Designing a nanobody against an anti-sigma factor antagonist

The target is an anti-sigma factor antagonist from Actinomycetota, or possibly one domain of it: MADMLINTRDVSDGSTVIEIHGEVDISSAPRLWQILVDTATELTPTRVVVDLQYLTFIDSTGIGALVAGRNAAQAIGVGFTVRNPSPFITTQLRVTGLYDVLVSDG

The starting nanobody, numbered sequentially along its chain, is: EVQLVESGGGLVQAGGSLRLSCAASGFTSDYRLMGWYRQAPGKQRVVVASIHDNGITNYPDSVKGRFTISRDNAKNTVYLQMNSLKPEDTAVYYCAKRGRSRGAPFHWGQGTQVTVSS

Co-folded model of the target and the binder:
């Protein structure tokens, strides 16, 4: 299994972009959860943007971390979006019913 | 020290409008995030509008299109325009602000009651 790597950057519109590389599973999901929640609550950016373009695998624990990050951001008025899932990741999000919750407003 | 004072609450019939005001005092007009939150009896406090220091706003779906947050920097005041009010909007409305430093605490006002009758 490839290790999870997280790159974080601030952009000029006040968003913070979280780029996820590799695979998210039970061993790495807690770290993802912590990064997302901390980003939303410690910095209160305009929006947290989770970029999945380099994500190759995610399981239910990783999807749970994404949902937890979204919930933390929404609770305080920080925007939260997920972008660039591969076709494989898109299928996983749609099967769980979470694609419309995470990738679009509705 | 920062003090936030809400005003403009009251009783209004369903379909009506109210405008809430939040005046900030003290040394800080500097913030990362300001917002309006509400708490209905027996429920948790939830966000209904936020505005960041760059002017970008966020709203939950339950109020989007009906509520508008705005600010007047000259008066150190933030407003919430509430239109098309529904009985489920009945709550105590709180203003809050948060400074720019990492982990800065939220400062809360005392709240103003909004009651929407059918």
């Amino acid at each position: 299994m490839a290790d999870m790597l997280i790159n974080t950057r601030d952009v000029s519109d006040g968003s913070t972009v979280i780029e996820i590389h590799g695979e998210v599973d039970i061993s790495s999901a807690p770290r993802l959860w912590q990064i997302l929640v901390d980003t939303a609550t410690e910095l209160t950016p305009t929006r947290v943007v989770v970029d999945l373009q380099y994500l190759t695998f995610i399981d239910s624990t990783g999807i749970g971390a994404l949902v937890a990050g979204r919930n933390a951001a929404q609770a305080i008025g920080v925007g939260f979006t997920v972008r660039n899932p591969s076709p494989f990741i898109t299928t996983q999000l749609r099967v769980t019913g979470l694609y419309d919750v995470l990738v679009s407003d509705g | 020290e920062v003090q936030l004072v809400e005003s403009g609450g009251g009783l209004v019939q369903a379909g009506g409008s109210l405008r809430l005001s939040c005046a900030a005092s003290g040394f800080t007009s500097d913030y990362r995030l300001m917002g309006w939150y509400r708490q209905a009896p027996g429920k948790q406090r939830v966000v209904v509008a936020s505005i960041h220091d760059n002017g970008i706003t966020n709203y939950p779906d339950s109020v989007k299109g009906r509520f508008t947050i705005s600010r007047d920097n000259a008066k150190n005041t933030v407003y919430l325009q509430m239109n098309s009010l529904k009985p489920e909007d009945t709550a105590v409305y709180y203003c809050a602000k948060r400074g720019r430093s990492r982990g800065a605490p939220f400062h809360w006002g005392q709240g103003t009651q909004v009651t929407v009758s059918s």

All structures and effects on binding described here are computed predictions, untested by experiment.

1. If L33->R were made in the binder, would binding to the target suffer? Yes, predicted binding would suffer badly compared with the starting design, which is our reference. L33, in CDR1, rests against the target's loop residue T44, and with arginine there the binder has no reliable modeled position. A long, charged side chain is probably hard to accommodate where the shorter leucine sits.

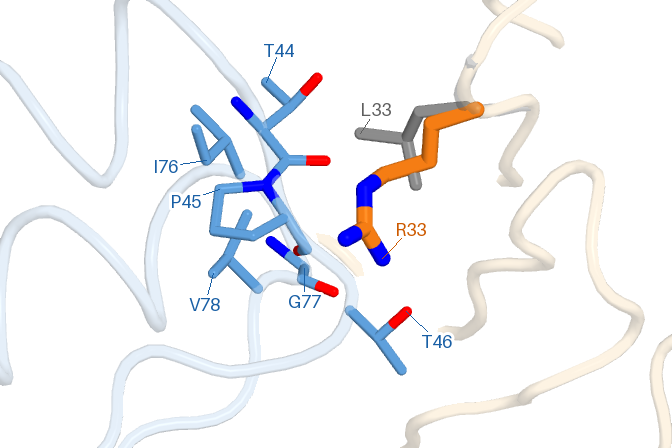
L33->R laid onto the reference pose, with the old side chain in gray, the new one in orange and target residues including T44, I76 and G77 in blue. Throughout, dashed lines are the polar contacts of just the one model drawn; some don't hold up in repeat predictions, and the text doesn't count them.

2. Does N54->D + G103->R weaken binding? Yes, the prediction is that it does, sharply. In CDR2, N54 hydrogen-bonds to target T46 and the backbone of target D13, while in CDR3 the backbone of G103 bonds to target E42. The variant finds no convincing fit. Aspartate may be repelled by D13, and arginine may distort a loop that relies on glycine's flexibility, but the effects cannot be separated.

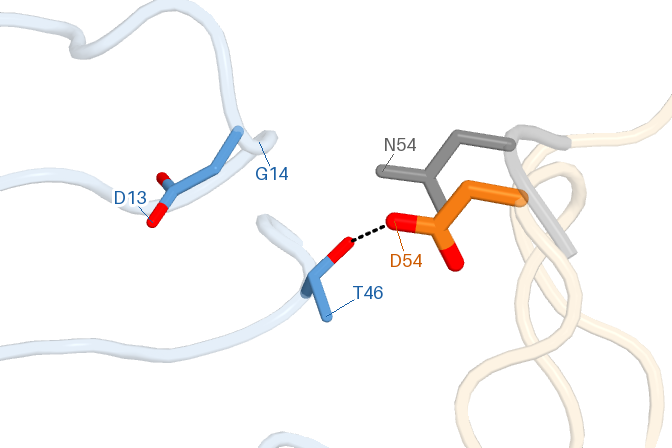
N54->D beside target residues D13, G14 and T46.

3. Is R32->Y + G103->D an upgrade over the reference for binding? No, it's a large predicted downgrade. R32 in CDR1 lies against target T44, G103 bonds to target E42, and after the swap the binder's placement becomes uncertain. An aspartate near E42 could bring like charges together. Both variants that replace G103 fare poorly, although each carries another mutation that might be responsible.

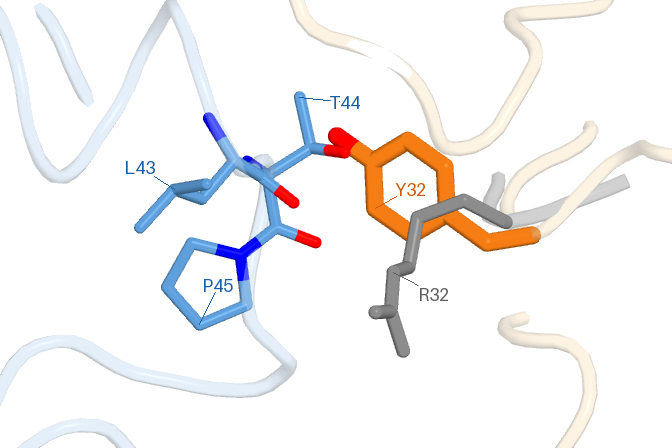
R32->Y overlaid on the reference pose, with target residues L43, T44 and P45.

4. If R98->Y were made, would binding suffer? Yes, it is expected to suffer greatly. R98 reaches from CDR3 to the end of a target helix, hydrogen-bonding to the backbone of E42 and both bonding to and leaning on T44. Tyrosine yields no dependable complex. Helix ends like this expose backbone carbonyls, which plausibly suit a flexible, positive side chain better than a rigid ring.

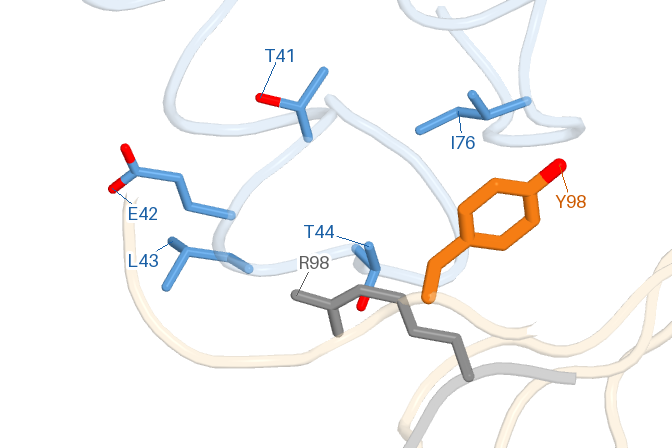
R98->Y with target residues T41 through T44 and I76.

5. Does H52->Y weaken binding? Yes, modeled binding falls steeply. H52 in CDR2 forms a hydrogen bond with the backbone of target T44 and nestles against P45 and T46. With tyrosine, the binder cannot be placed with confidence. Both side chains are aromatic, but tyrosine is longer and carries its polar group farther out, so it may be unable to reproduce that close fit.

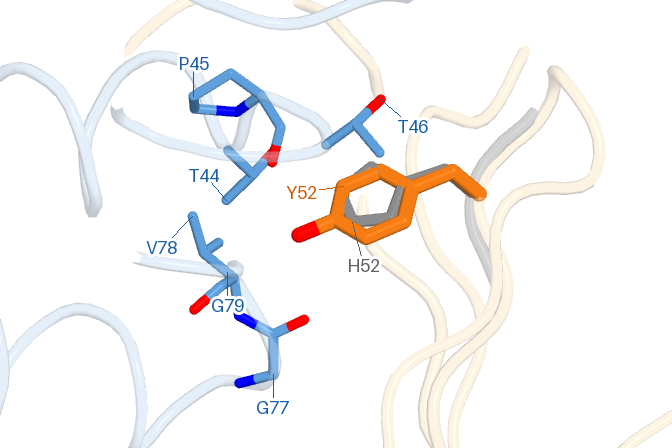
H52->Y laid onto the reference pose, with target residues T44 through T46 and G77 through G79.

6. Is S50->E an upgrade over the reference? No, it's a major downgrade in predicted binding. The small S50 in CDR2 sits against target G77 and hydrogen-bonds to its backbone, whereas the glutamate variant has no clear binding arrangement. Glycine lets the target's main chain come very close, probably leaving little room for a longer side chain and nothing to balance its charge.

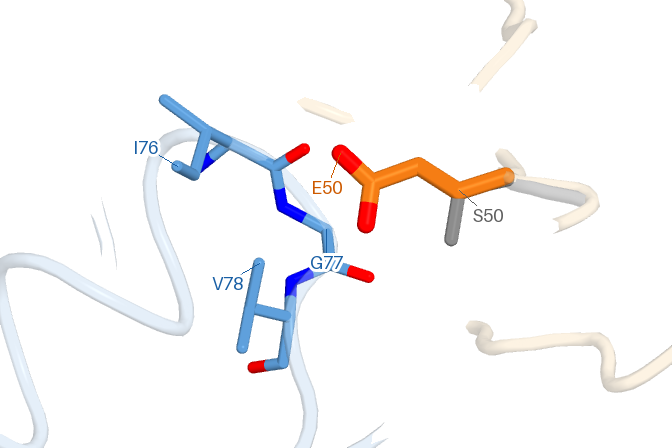
S50->E overlaid on the reference pose, with target residues I76, G77 and V78.

7. If R98->L + R102->A were made, would binding suffer? Yes, computed binding would suffer heavily. R98 bonds to target E42 and T44, and its CDR3 neighbor R102 lies along target E42 and L43. Without these arginines, no trustworthy complex emerges. Leucine's side chain cannot donate hydrogen bonds, alanine has little reach, and both remove positive charge near the acidic E42. Either mutation could account for the loss.

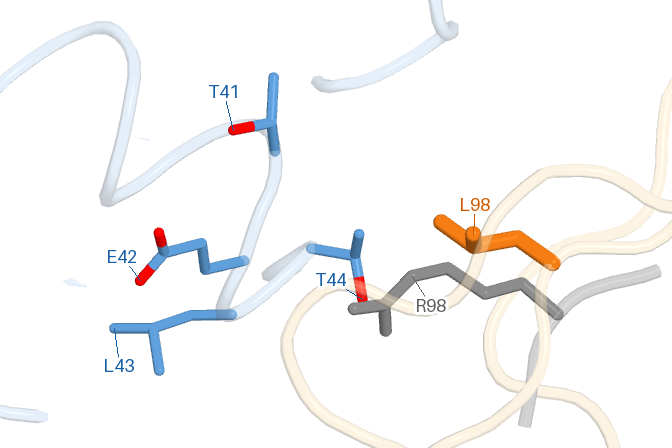
R98->L beside target residues T41, E42, L43 and T44.

8. Does T57->A weaken binding? No, predicted binding looks unaffected. Although position 57 lies in CDR2 between residues that touch the target, neither threonine nor alanine makes a lasting contact there. Trimming the side chain seems to cost nothing and gain nothing, so the reference keeps T57.

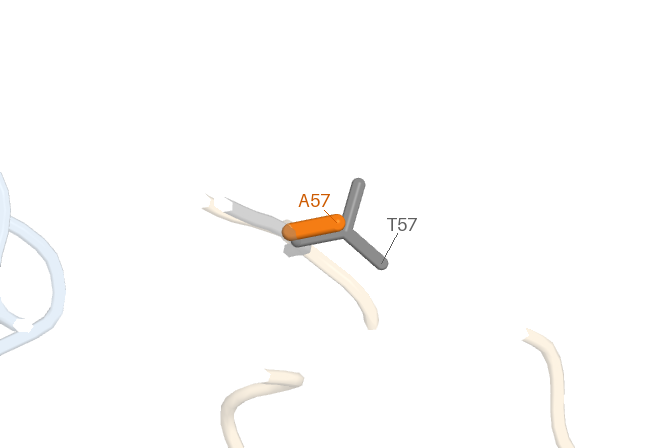
T57->A, with no target residue close enough to be drawn.

9. Is N58->K an upgrade over the reference? No, it's predicted to be a severe downgrade. N58 in CDR2 hydrogen-bonds to the target backbone at T46 and G77, linking separate loops, and lysine leaves the binder without a well-defined position. A short amide can both donate and accept hydrogen bonds. Lysine's side chain only donates, and it probably overshoots these partners.

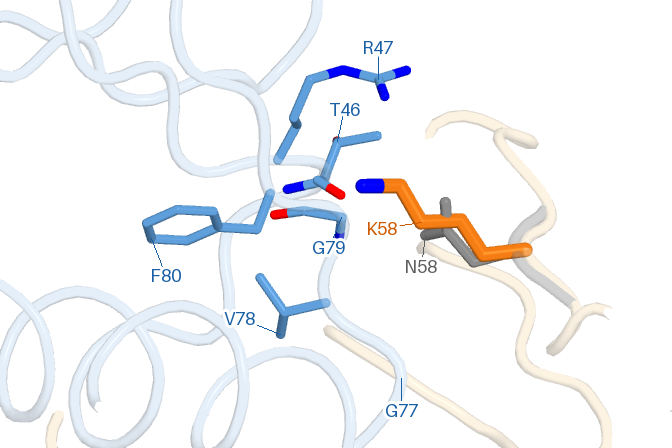
N58->K laid onto the reference pose, with target residues T46, R47 and G77 through F80.

10. If S101->Q were made, would binding suffer? No, it is expected to hold steady. S101 in CDR3 only grazes target E42, and glutamine does the same despite its extra length. This position appears to lie at the fringe of the interface, where one neutral polar residue can stand in for another. The mutation is not carried forward.

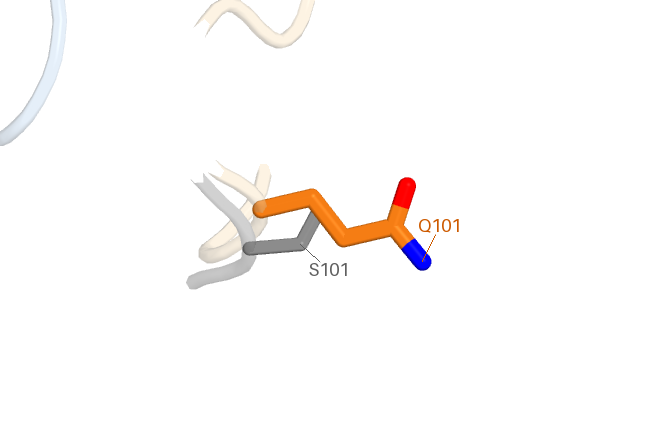
S101->Q, with no target residue near enough to appear.

11. Does R102->F weaken binding? Yes, it does, by a wide predicted margin. R102 rests against target E42 and L43, while the phenylalanine variant settles into no reliable arrangement. A hydrophobic ring might seem a good partner for L43, but the result suggests that arginine's charge or flexibility matters more beside E42.

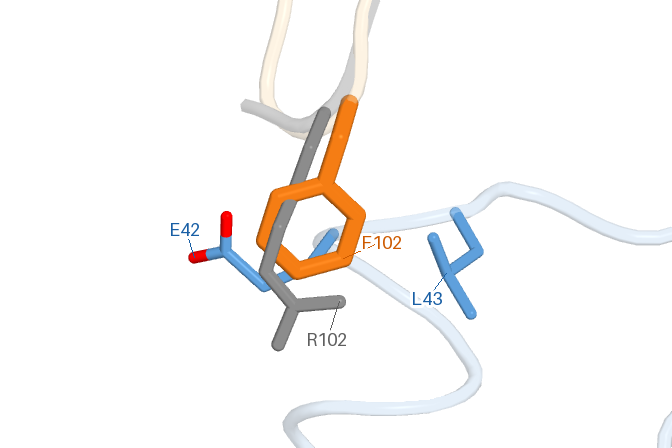
R102->F overlaid on the reference pose, with target residues E42 and L43.

12. Is L33->H an upgrade over the reference for binding? Yes, it's a predicted upgrade. Histidine keeps leucine's contact with target T44 and adds a hydrogen bond to the backbone of target I76. Meanwhile, the binder's framework residue Y37 loses its own bond to that backbone. The trade appears worthwhile, perhaps because one compact, polar ring now engages both stretches of the target. This variant becomes the reference.

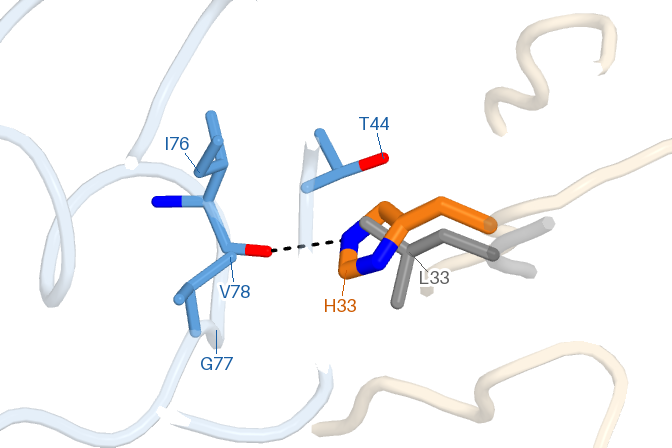
L33->H with target residues T44, I76, G77 and V78.

13. If H33->R + R98->K were made, would binding suffer? Yes, modeled binding would be far weaker. In the reference, H33 touches target T44 and bonds to the I76 backbone, while R98 lies against T44 and bonds to it. The double mutant cannot be positioned reliably. Arginine at 33 is a natural suspect after step 1, but this step alone cannot divide the blame.

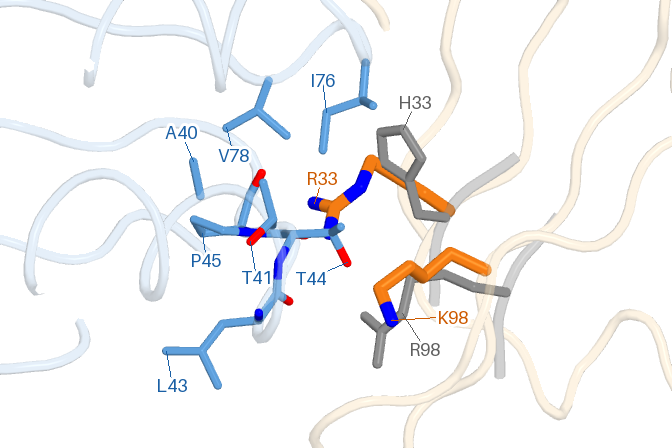
H33->R + R98->K laid onto the reference pose, with target residues including T41, L43, T44 and I76.

14. Does M34->E + I56->V weaken binding? No, it is predicted to strengthen it. Position 34 in CDR1 has no persistent target contact as either methionine or glutamate, and V56 in CDR2 leans on target T46 as isoleucine does. Elsewhere, the binder's F106 gains a contact with target T44. A subtle shift in fit is possible, but the contacts do not clearly explain the gain or single out either mutation. Both join the reference.

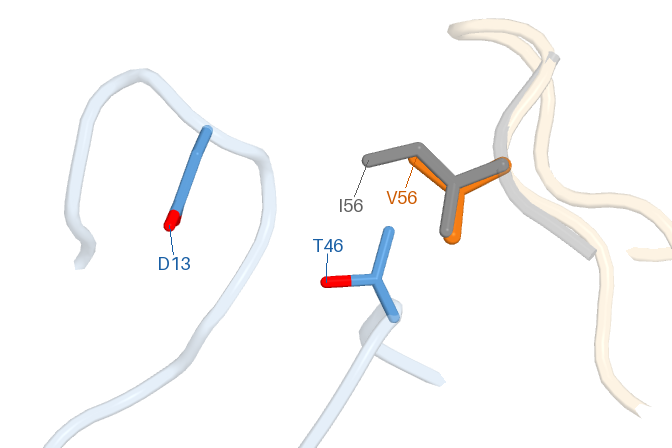
I56->V beside target residues D13 and T46.

15. Is R98->K an upgrade over the reference? Yes, it's an upgrade in computed binding. In this reference, R98 bonds to the backbone of target E42 and L43, and both bonds to and touches T44. Lysine keeps the bond to the E42 backbone and lies against E42 and T44. The binder also loses a salt bridge from R102 to E42 and the main-chain bond between G103 and E42, so the contacts offer no simple explanation. Lysine may keep a useful positive charge while fitting the helix end more comfortably. K98 enters the reference, and its success points further toward H33->R as the problem in step 13, though the surrounding sequence differs.

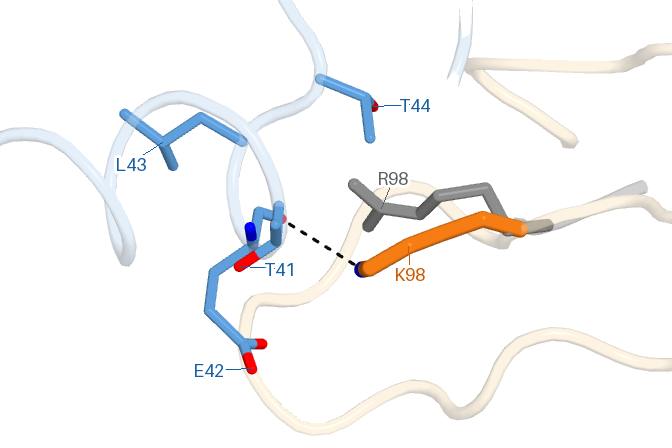
R98->K with target residues T41, E42, L43 and T44.

16. If R32->F were made, would binding suffer? Yes, predicted binding would drop a long way. In the reference, R32 hydrogen-bonds to the backbone of target L43. Phenylalanine still touches L43, but the bond is gone. Nonpolar contact seems a poor substitute for a polar partner at this helix end, a reading consistent with step 3, where another aromatic ring replaces R32. The reference keeps its arginine.

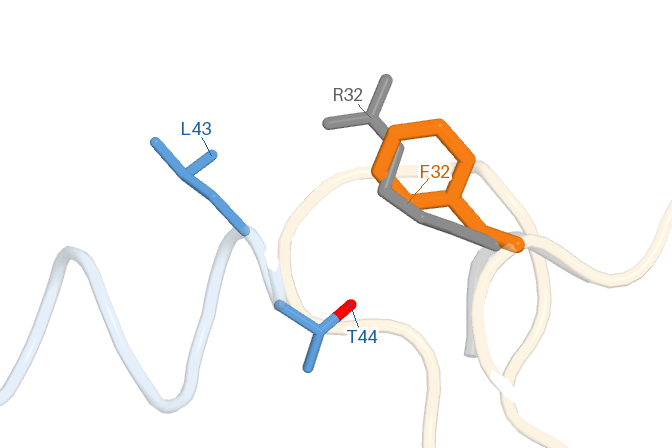
R32->F beside target residues L43 and T44.

The best design is the one from step 15, carrying L33->H + M34->E + I56->V + R98->K. It is predicted to bind far better than the starting nanobody, although confidence in its modeled interface is only moderate.

Its sequence is: EVQLVESGGGLVQAGGSLRLSCAASGFTSDYRHEGWYRQAPGKQRVVVASIHDNGVTNYPDSVKGRFTISRDNAKNTVYLQMNSLKPEDTAVYYCAKKGRSRGAPFHWGQGTQVTVSS

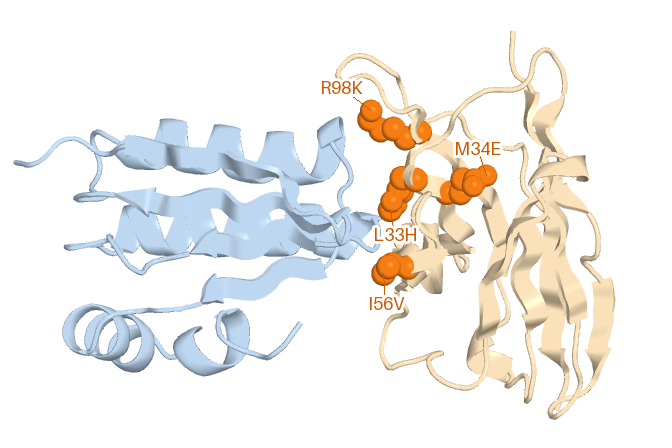
The whole final complex, with the target in pale blue, the binder in pale orange and the side chains that differ from the start as orange spheres.

So what does this target want from a binder? The predictions favor well-placed hydrogen bonds to its exposed backbone, supported by close packing, mainly along E42 through T46 and A75 through G77. At the helix end around target E42 and L43, they favor flexible, positive side chains. The binder's R32 and K98 bond to the backbone there, with lysine preferred to arginine at 98, and R102 lies against L43.

Across the neighboring loops, the predictions favor compact polar residues. The binder's H33 spans target T44 and I76, H52 fits against P45 and T46, S50 and N58 bond to the G77 backbone, and N54 reaches the D13 backbone. Hydrophobic support comes from binder Y37, V47 and F106 around target I76, none of them varied here, and from V56 on target T46. V56 and E34 are supported only as a pair, while binder positions 57 and 101 tolerate the swaps tried.

The predictions argue against aromatic rings at binder positions 32, 98 and 102, long charged side chains at 33, 50 and 58, and tyrosine at 52. Replacing N54 or G103, or putting leucine at 98, also looks risky, though that evidence comes only from paired mutations. Overall, they favor modest changes that preserve reach and fit over added bulk.